# Side-chain changes in a minibinder against an archaeal VapC ribonuclease

Target, archaeal ribonuclease VapC: MTDGAEVPEKIVFDAEPLIAYFCNEPGSDTVETYVDAVEGAADGYISAITLAEIHYIVRSIDGEERADAVVDVLEESGIRRVDTEQTWVSAADFKFRCSPALGDAFALGTAAHVDGMLLVGADDDYDDITDVPITRFRTEPR

Starting binder, 77 residues: MKKDYLKLFFEIYQEAASKPDVKVSDVEEAAERFEREYRRLLSEVSGNEEDLRILRRDAKIARKLLKALKKKLKKKE

The predicted pose of the binder on its target:
């Protein structure tokens, strides 16, 4: 059993870690630790915008059936969707202050909304963020 | 060489999921076929720790897929 004391209580997933998880990219074992924690004691969340990103990325790689299946796996893993109604004000603030891509702003807004840690990949958009706990599962993009 | 066991397991899942009138029994048959294939692969890769890790992870994902499908069918019934 993985020691959950080092895994945060609330985990928000960005797209890059989950793509790496499903595609067995470098660092996928690290992401698996966080997904397993959600199946145990942690609360897992994902922005609706991040879900859309995952779906169209997986669809472009492996088709719509695989993209649908991946979304089903995320739900079965206990990762809860956070809709834009709850997060858009925070996302707009991050966009204004930090100029991330809009999807990244919603990921940040989601983390702020649930008071959780955002799990990200190598994306430079997160370099300047100081008011949301950020953890990278890898430091170089695929 | 990177292994991709999830592709194989997804094919088993898709065979069941693509049926027009898929039933719980179809998913249970797919699950049995998946477990036989998983056991076969475990014996083939038993001496390679990295392949074992990947195989077990991909199998865990595949079980979630089959479980999700079964849940959807039970909601309809």
């Amino acid at each position: 059993m993985t020691d959950g004391a080092e895994v945060p209580e609330k985990i928000v997933f960005d797209a890059e870690p989950l793509i790496a998880y499903f595609c067995n990219e470098p660092g996928s074992d690290t992401v698996e630790t966080y997904v397993d924690a959600v199946e145990g004691a942690a609360d897992g969340y994902i922005s609706a915008i991040t879900l859309a990103e995952i779906h169209y990325i997986v669809r472009s790689i492996d088709g719509e059936e695989r993209a649908d299946a991946v979304v089903d796996v995320l739900e079965e893993s206990g990762i809860r969707r956070v809709d834009t109604e709850q997060t858009w004000v925070s996302a707009a603030d991050f966009k204004f202050r930090c100029s991330p891509a809009l999807g990244d702003a919603f990921a940040l807004g989601t983390a702020a909304h649930v008071d959780g840690m955002l799990l990200v990949g190598a994306d430079d958009d997160y370099d300047d963020i100081t008011d949301v706990p950020i953890t990278r599962f890898r430091t170089e993009p695929r | 060489m990177k292994k991709d066991y999830l592709k194989l397991f997804f094919e088993i899942y898709q065979e069941a999921a693509s049926k027009p009138d898929v039933k719980v029994s179809d998913v249970e048959e797919a699950a049995e076929r998946f477990e036989r294939e998983y056991r076969r692969l475990l014996s083939e890769v038993s001496g390679n720790e990295e392949d074992l890790r990947i195989l077990r992870r991909d199998a865990k994902i595949a079980r979630k897929l089959l479980k999700a499908l079964k849940k959807k069918l039970k909601k309809k019934e």

The site is a largely acidic, helical surface of the target. Its Tyr21, Phe22, Ala69 and Val73 offer nonpolar contact, bordered by Asn24, Arg66 and the carboxylates of Asp29, Glu32, Asp36, Glu39, Glu65, Asp72 and Glu76. The binder meets it mainly through helix 3, with help from helix 1.

All structures and binding outcomes here come from computation, and none from measurement. Each design is built on and compared with the template, the best sequence up to that point.

## p.Lys64Arg, p.Leu65Met and p.Lys71Tyr

When p.Lys64Arg, p.Leu65Met and p.Lys71Tyr enter the binder, predicted affinity falls. Arg64 adds a salt bridge to target Asp36, and Met65 keeps leucine's contacts with target Ala69 and Val73. Tyr71, being uncharged, gives up the salt bridge to target Glu76, a possible source of the decline.

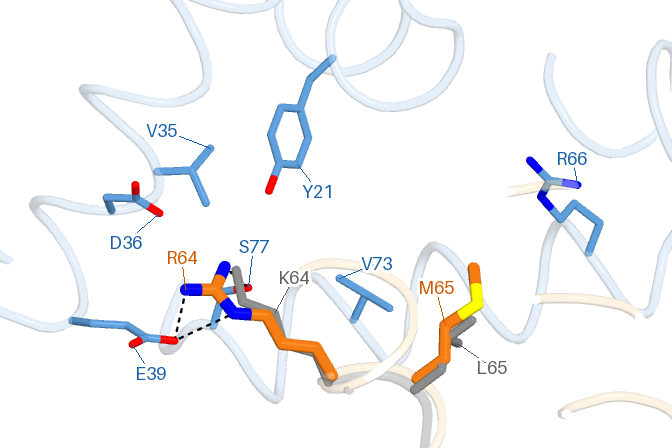
p.Lys64Arg and p.Leu65Met near target Asp36, Glu39 and Val73, with old side chains gray, new ones orange and target residues blue. These views use one predicted model apiece and draw its polar contacts as dashes; the description keeps to bonds found in a majority of the models.

## p.Phe10Val and p.Ile54Val

p.Phe10Val and p.Ile54Val leave a much weaker binder in the model. In helix 1, Phe10 lies against target Glu65, Arg66 and Ala69, whereas the small valine only grazes Asp72 and Val73. Position 54 loses target Asn24, and the binder shifts, breaking the salt bridge from its Lys60 to target Asp36. Lost nonpolar bulk may unseat it.

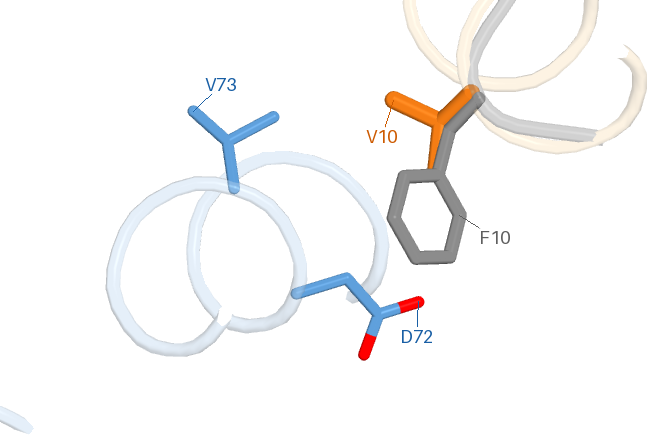
p.Phe10Val near target Asp72 and Val73, with the template superposed on the variant's pose.

## p.Arg57Ala and p.Lys60Tyr

With p.Arg57Ala and p.Lys60Tyr, the binder is expected to bind less avidly. Alanine cannot reproduce Arg57's hydrogen bonds to target Asn24 and the Tyr21 backbone. Tyr60 takes over that backbone bond in a different binding orientation, but Lys60's salt bridges to target Glu32 and Asp36 disappear.

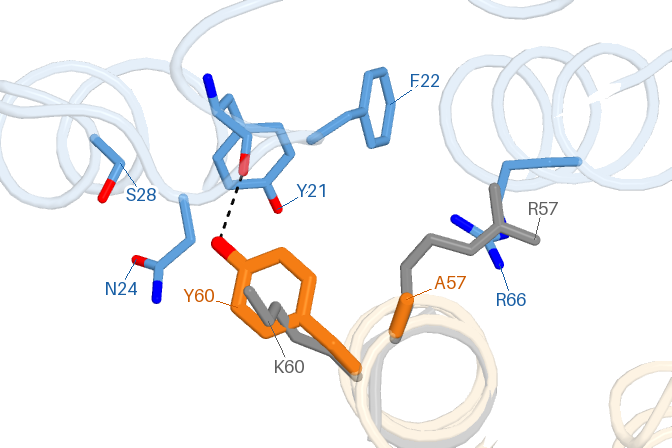
p.Arg57Ala and p.Lys60Tyr near target Tyr21, Phe22 and Asn24, with the template superposed on the variant's pose.

## p.Tyr13Arg and p.Ala68Tyr

The model estimates that p.Tyr13Arg and p.Ala68Tyr diminish binding. Both positions start with only marginal contact. Arg13 now pairs with target Asp72, and Tyr68 spreads over target Asp72, Glu75 and Glu76, hydrogen-bonding to Glu75. Binder Lys72 loses its own bridge to Asp72, however, so the new contacts may come at the expense of an existing one.

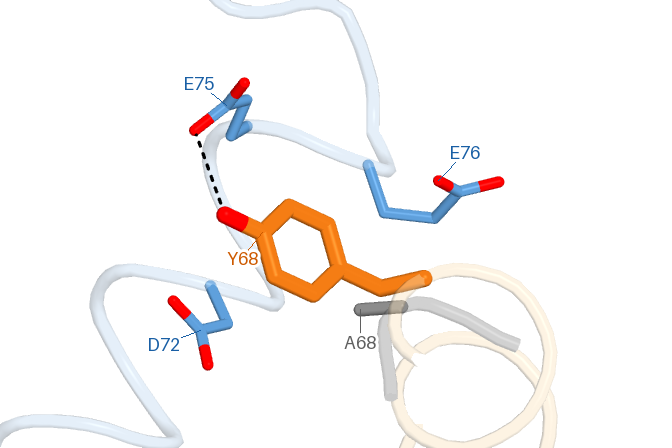
p.Ala68Tyr beside target Asp72, Glu75 and Glu76.

## p.Phe10Met and p.Lys72Leu

Putting p.Phe10Met and p.Lys72Leu into the binder lowers its computed affinity. Flexible Met10 retains target Arg66 and Ala69 but no longer reaches Glu65. Leu72 cannot form lysine's salt bridge to target Asp72 and finds no lasting partner. Either loss could account for the result.

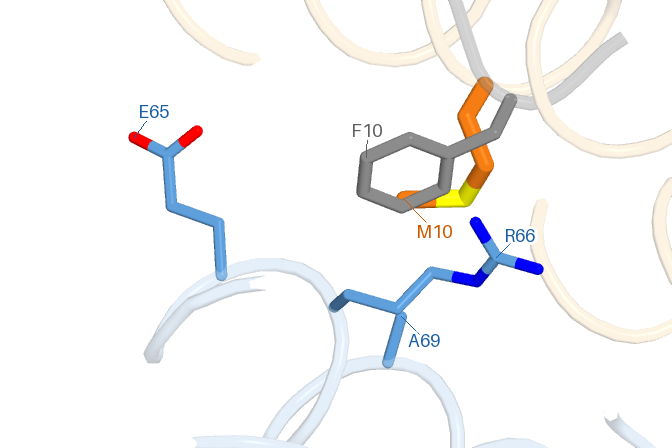
p.Phe10Met beside target Glu65, Arg66 and Ala69.

## p.Lys3Arg, p.Ile61Met and p.Lys64Met

p.Lys3Arg, p.Ile61Met and p.Lys64Met make the predicted binding far weaker. Ile61 sits against target Tyr21, Phe22 and Val73, but Met61 keeps only Phe22 as the binder adopts another orientation. Met64 moves to target Phe22 and Val35, abandoning lysine's salt bridge to Glu39 and hydrogen bond to Ser77. Arg3, in the N-terminal loop, stays clear of the target.

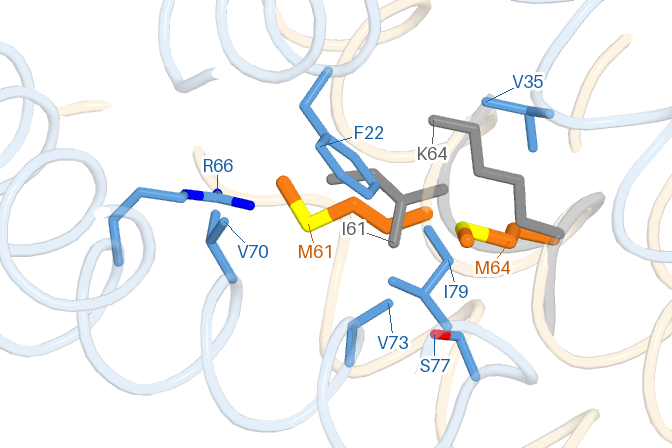
p.Ile61Met and p.Lys64Met near target Phe22, Val35 and Val73, with the template superposed on the variant's pose.

## p.Phe10Glu and p.Arg57Asn

With p.Phe10Glu and p.Arg57Asn, the binder may well bind far less avidly. The model cannot place it reliably, so its new contacts are unknown. Glu10 would bring negative charge close to target Glu65, and Asn57 is probably too short to span target Tyr21, Asn24 and Glu32 as arginine does.

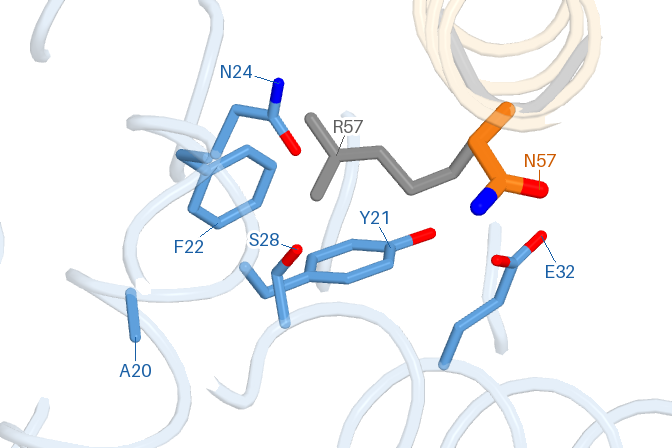
p.Arg57Asn near target Tyr21, Asn24 and Glu32, with the variant superposed on the template's pose.

## p.Lys3Gln, p.Phe10Gln and p.Lys60Phe

By the model's estimate, p.Lys3Gln, p.Phe10Gln and p.Lys60Phe greatly diminish binding. No dependable binding geometry emerges. Lys3 has little contact to lose, so the likelier causes are the missing ring at position 10 and the uncharged Phe60, which cannot pair with target Glu32 and Asp36.

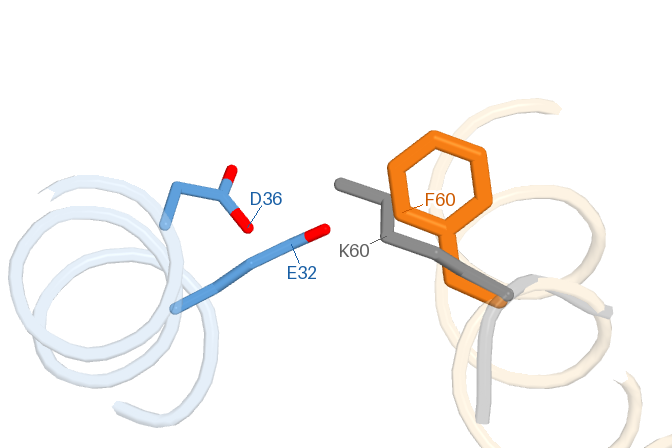
p.Lys60Phe near target Glu32 and Asp36, with the variant superposed on the template's pose.

## p.Leu6Phe, p.Ile61Ala and p.Lys71Pro

When p.Leu6Phe, p.Ile61Ala and p.Lys71Pro are introduced, predicted affinity falls sharply. Phe6 gains contact with target Arg66 and Val73, but Ala61 leaves Tyr21 and Phe22 and only brushes Val73. Pro71 loses the bridge to target Glu76 and may distort helix 3. The added ring evidently does not make up for these losses.

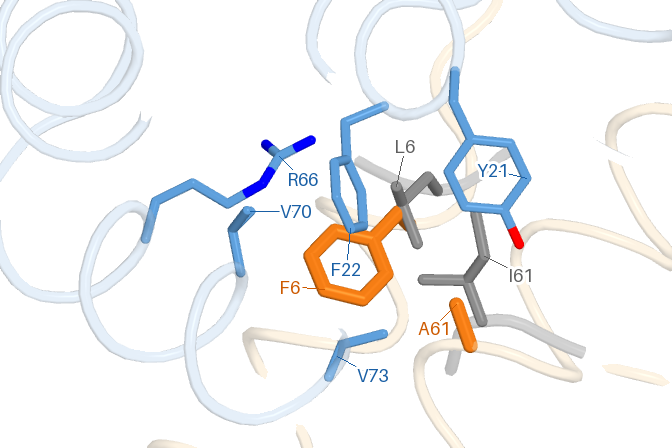
p.Leu6Phe and p.Ile61Ala near target Tyr21, Phe22, Arg66 and Val73.

## p.Phe10Leu and p.Lys67Ser

p.Phe10Leu and p.Lys67Ser leave the binder weaker in the prediction. Of phenylalanine's target partners, Leu10 keeps only Arg66, suggesting that hydrophobicity alone does not replace the broad ring. Ser67 hydrogen-bonds to target Glu76 where lysine forms a salt bridge.

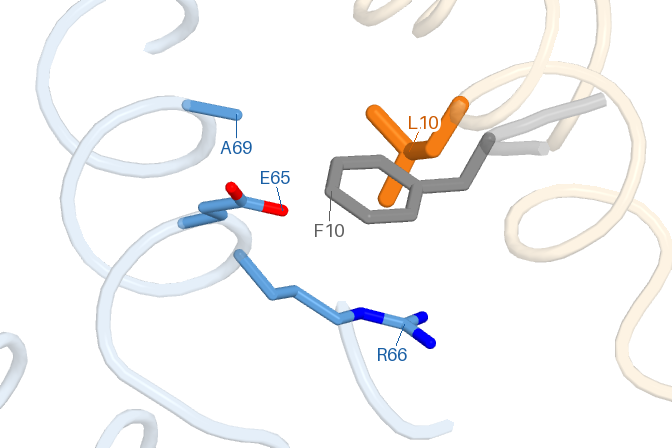
p.Phe10Leu beside target Glu65, Arg66 and Ala69.

## p.Lys2Gln, p.Phe10Asn and p.Ile61Leu

With p.Lys2Gln, p.Phe10Asn and p.Ile61Leu, the binder is predicted to bind less avidly. Leu61 preserves isoleucine's contacts with target Tyr21, Phe22 and Val73. The visible losses lie elsewhere: Gln2 drops the hydrogen bond to the target Asn24 backbone, and the small, polar Asn10 scarcely reaches target Ala69.

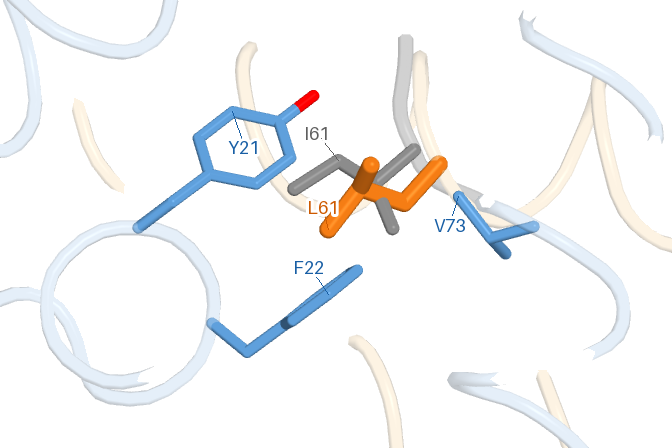
p.Ile61Leu against target Tyr21, Phe22 and Val73.

## p.Ile54Leu, p.Ile61Trp and p.Leu65Trp

The model estimates that p.Ile54Leu, p.Ile61Trp and p.Leu65Trp severely diminish binding. It finds no trustworthy placement for this design. Positions 61 and 65 lie one helical turn apart and both normally touch target Val73, so paired tryptophans probably overfill the space. The effect of Leu54 cannot be separated out.

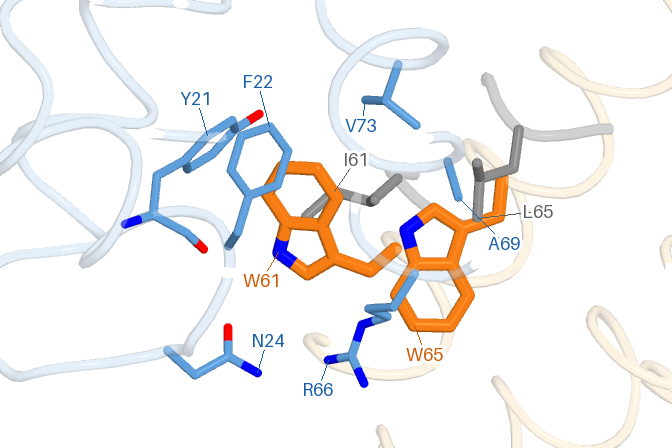
p.Ile61Trp and p.Leu65Trp near target Tyr21, Phe22, Ala69 and Val73.

## p.Asp58Ser and p.Ala68Ser

When p.Asp58Ser and p.Ala68Ser go into the binder, predicted affinity rises. Position 58 has no persistent target contact before or after, and Ser68, like alanine, just skims target Asp72 and Glu76. Nearby, binder Arg53 and Arg57 gain salt bridges to target Asp29, although Arg57 gives up its bond to the Tyr21 backbone. Removing the negative charge at 58 may free these arginines to face the acidic target, but neither change is tested alone. This design becomes the template.

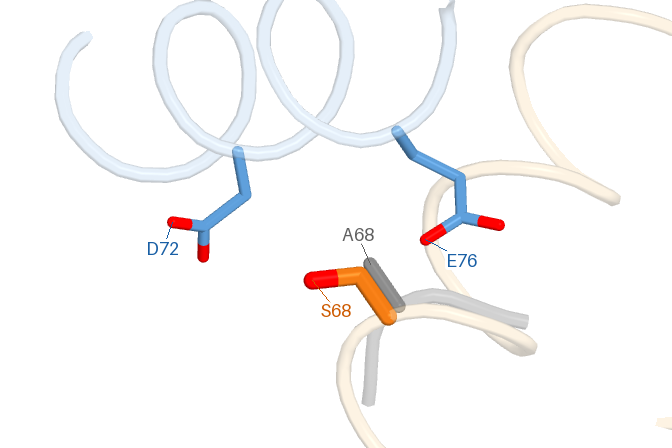
p.Ala68Ser beside target Asp72 and Glu76.

## p.Phe10Gln, p.Lys60Arg and p.Lys67His

p.Phe10Gln, p.Lys60Arg and p.Lys67His leave a far weaker binder, according to the model. Arg60 keeps the bridges to target Glu32 and Asp36 and adds Glu39. However, Gln10 touches only target Arg66, and His67 replaces the salt bridge to target Glu76 with a hydrogen bond. The extra ion pair does not rescue the combination.

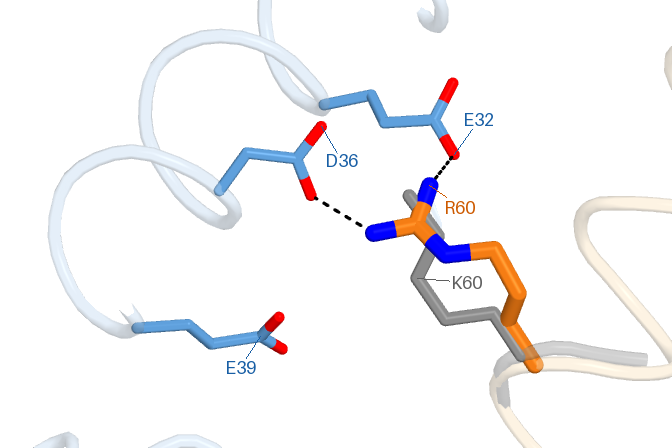
p.Lys60Arg facing target Glu32, Asp36 and Glu39.

## p.Phe10Pro, p.Ile61Leu and p.Lys67Pro

With p.Phe10Pro, p.Ile61Leu and p.Lys67Pro, much less avid binding is expected. Pro10 retains only target Arg66, Leu61 this time misses target Val73, and Pro67 all but leaves target Glu76. Proline lacks the amide hydrogen that helical bonding requires, so both interface helices may also be destabilized.

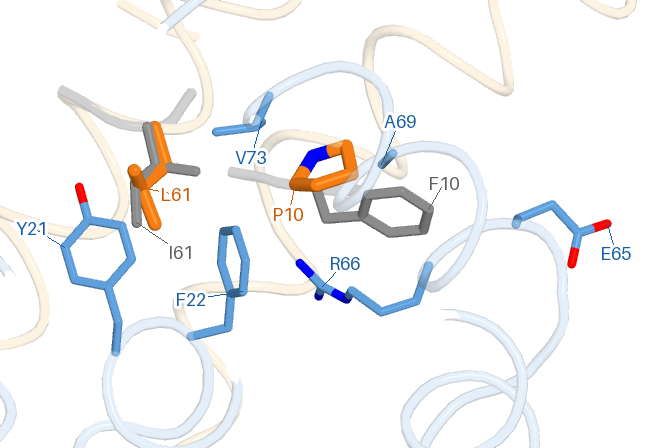
p.Phe10Pro and p.Ile61Leu near target Tyr21, Phe22, Arg66 and Val73.

## p.Lys3Glu and p.Lys64Arg

The model estimates that p.Lys3Glu and p.Lys64Arg greatly diminish binding. The contacts do not explain this: Arg64 keeps lysine's partners and adds target Tyr21 and Asp36, while position 3 remains off the interface. Glu3 could be repelled at a distance by the acidic target, but Arg64 also appears in an earlier design with weaker predicted binding, so either may contribute.

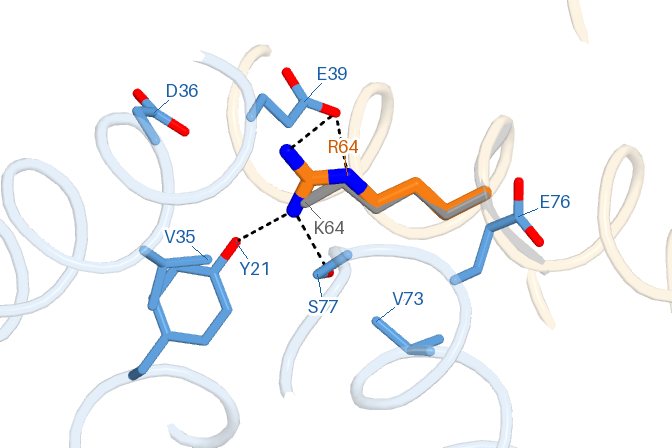
p.Lys64Arg among target Tyr21, Asp36, Glu39 and Ser77.

## p.Lys7Glu, p.Ile61Val and p.Leu65Phe

Adding p.Lys7Glu, p.Ile61Val and p.Leu65Phe to the binder lowers computed affinity steeply. Glu7 forms a salt bridge to target Arg66 but also approaches the like charge of Asp62. The shorter Val61 keeps only target Phe22, while Phe65 extends to target Arg66 and Val70. Binder Lys64 loses its hydrogen bond to target Ser77, suggesting that the redistributed bulk disturbs the seating of helix 3.

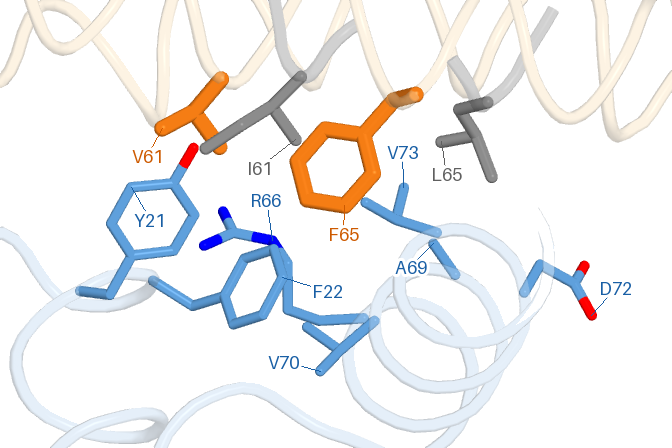
p.Ile61Val and p.Leu65Phe near target Phe22, Arg66, Ala69, Val70 and Val73.

## p.Gln14Phe, p.Ala17Met and p.Phe34Met

p.Gln14Phe, p.Ala17Met and p.Phe34Met leave a stronger binder in the model. Gln14 touches only target Glu65, whereas Phe14 covers Glu65, Arg66 and Ala69, one turn along from binder Phe10. Binder Asp4 gains a salt bridge to target Arg66, though close to Asp62, and Lys67 loses its bridge to target Glu76.

Neither Met17 nor Met34, in helix 2, engages the target. The new ring is therefore the likeliest contributor, although the methionines could act through the fold. This design becomes the template.

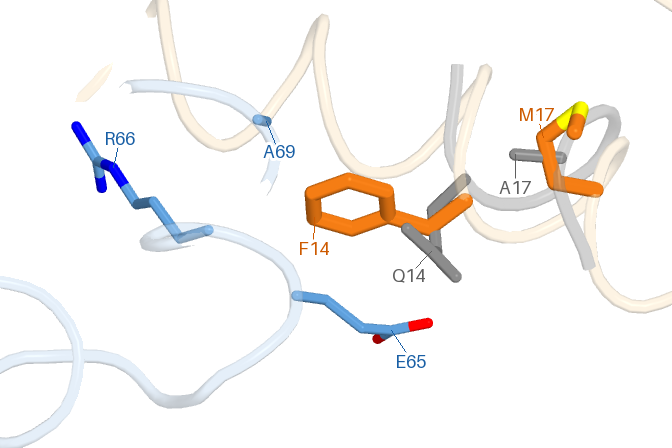
p.Gln14Phe and p.Ala17Met, with target Glu65, Arg66 and Ala69.

## p.Ile54Val, p.Leu66Phe and p.Lys67Arg

With p.Ile54Val, p.Leu66Phe and p.Lys67Arg, the binder is expected to bind about as before. Val54 still touches target Asn24, and position 66 stays out of the interface. Arg67 restores a salt bridge to target Glu76, while binder Lys7 loses one to target Asp62, so the effects may cancel. The tolerance of Val54 here points to p.Phe10Val as the likelier problem in their earlier pairing. The template is retained.

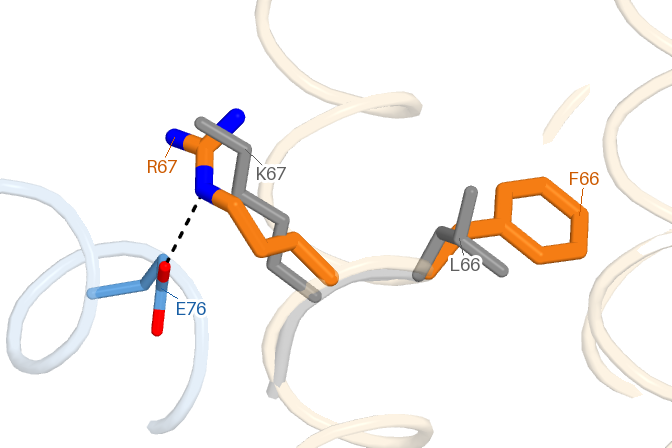
p.Lys67Arg and p.Leu66Phe, with target Glu76.

## The resulting binder

The best design carries p.Gln14Phe, p.Ala17Met, p.Phe34Met, p.Asp58Ser and p.Ala68Ser. It is predicted to bind far better than the starting binder, with a confidently modelled interface.

Final sequence: MKKDYLKLFFEIYFEAMSKPDVKVSDVEEAAERMEREYRRLLSEVSGNEEDLRILRRSAKIARKLLKSLKKKLKKKE

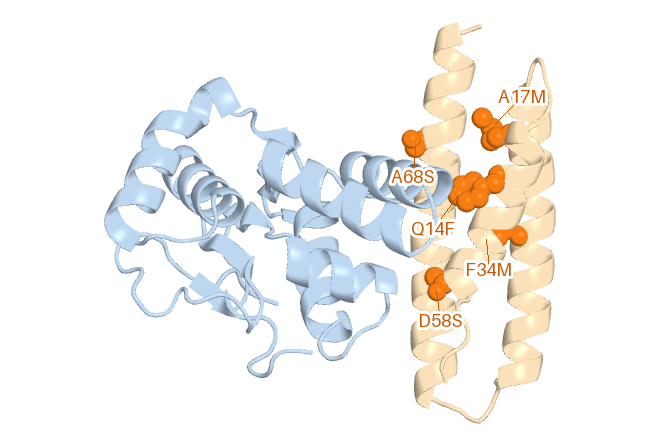
The final complex, with the target pale blue, the binder pale orange and side chains that differ from the start as orange spheres.

## What the target wants from a binder

The predictions favor phenylalanines at binder positions 10 and 14, covering target Glu65, Arg66 and Ala69. They also favor medium-sized aliphatic residues on helix 3: Ile61 against target Tyr21, Phe22 and Val73, and Leu65 against Ala69. Every design that replaces Phe10, Ile61 or Leu65 has weaker predicted binding, though always in combination with other changes.

Around this center, the model favors long, positive side chains. Binder Arg53 and Arg57 pair with target Asp29, and Arg57 also reaches Asn24, Ser28 and Glu32. Binder Lys60 serves target Glu32 and Asp36, Lys64 serves Glu39 and Ser77, Lys71 serves Glu76, and Lys72 serves Asp72. Serines at binder positions 58 and 68 are favored as a pair, while 54 appears to accept isoleucine or valine and 67 lysine or arginine.

The predictions argue against prolines in the interface helices, large aromatics at binder positions 61, 65 or 68, new glutamates at 3, 7 or 10, and loss of the basic residues that meet the target's carboxylates. Extra contacts alone are a poor guide, as the designs containing Arg60, Arg64 and Tyr68 show.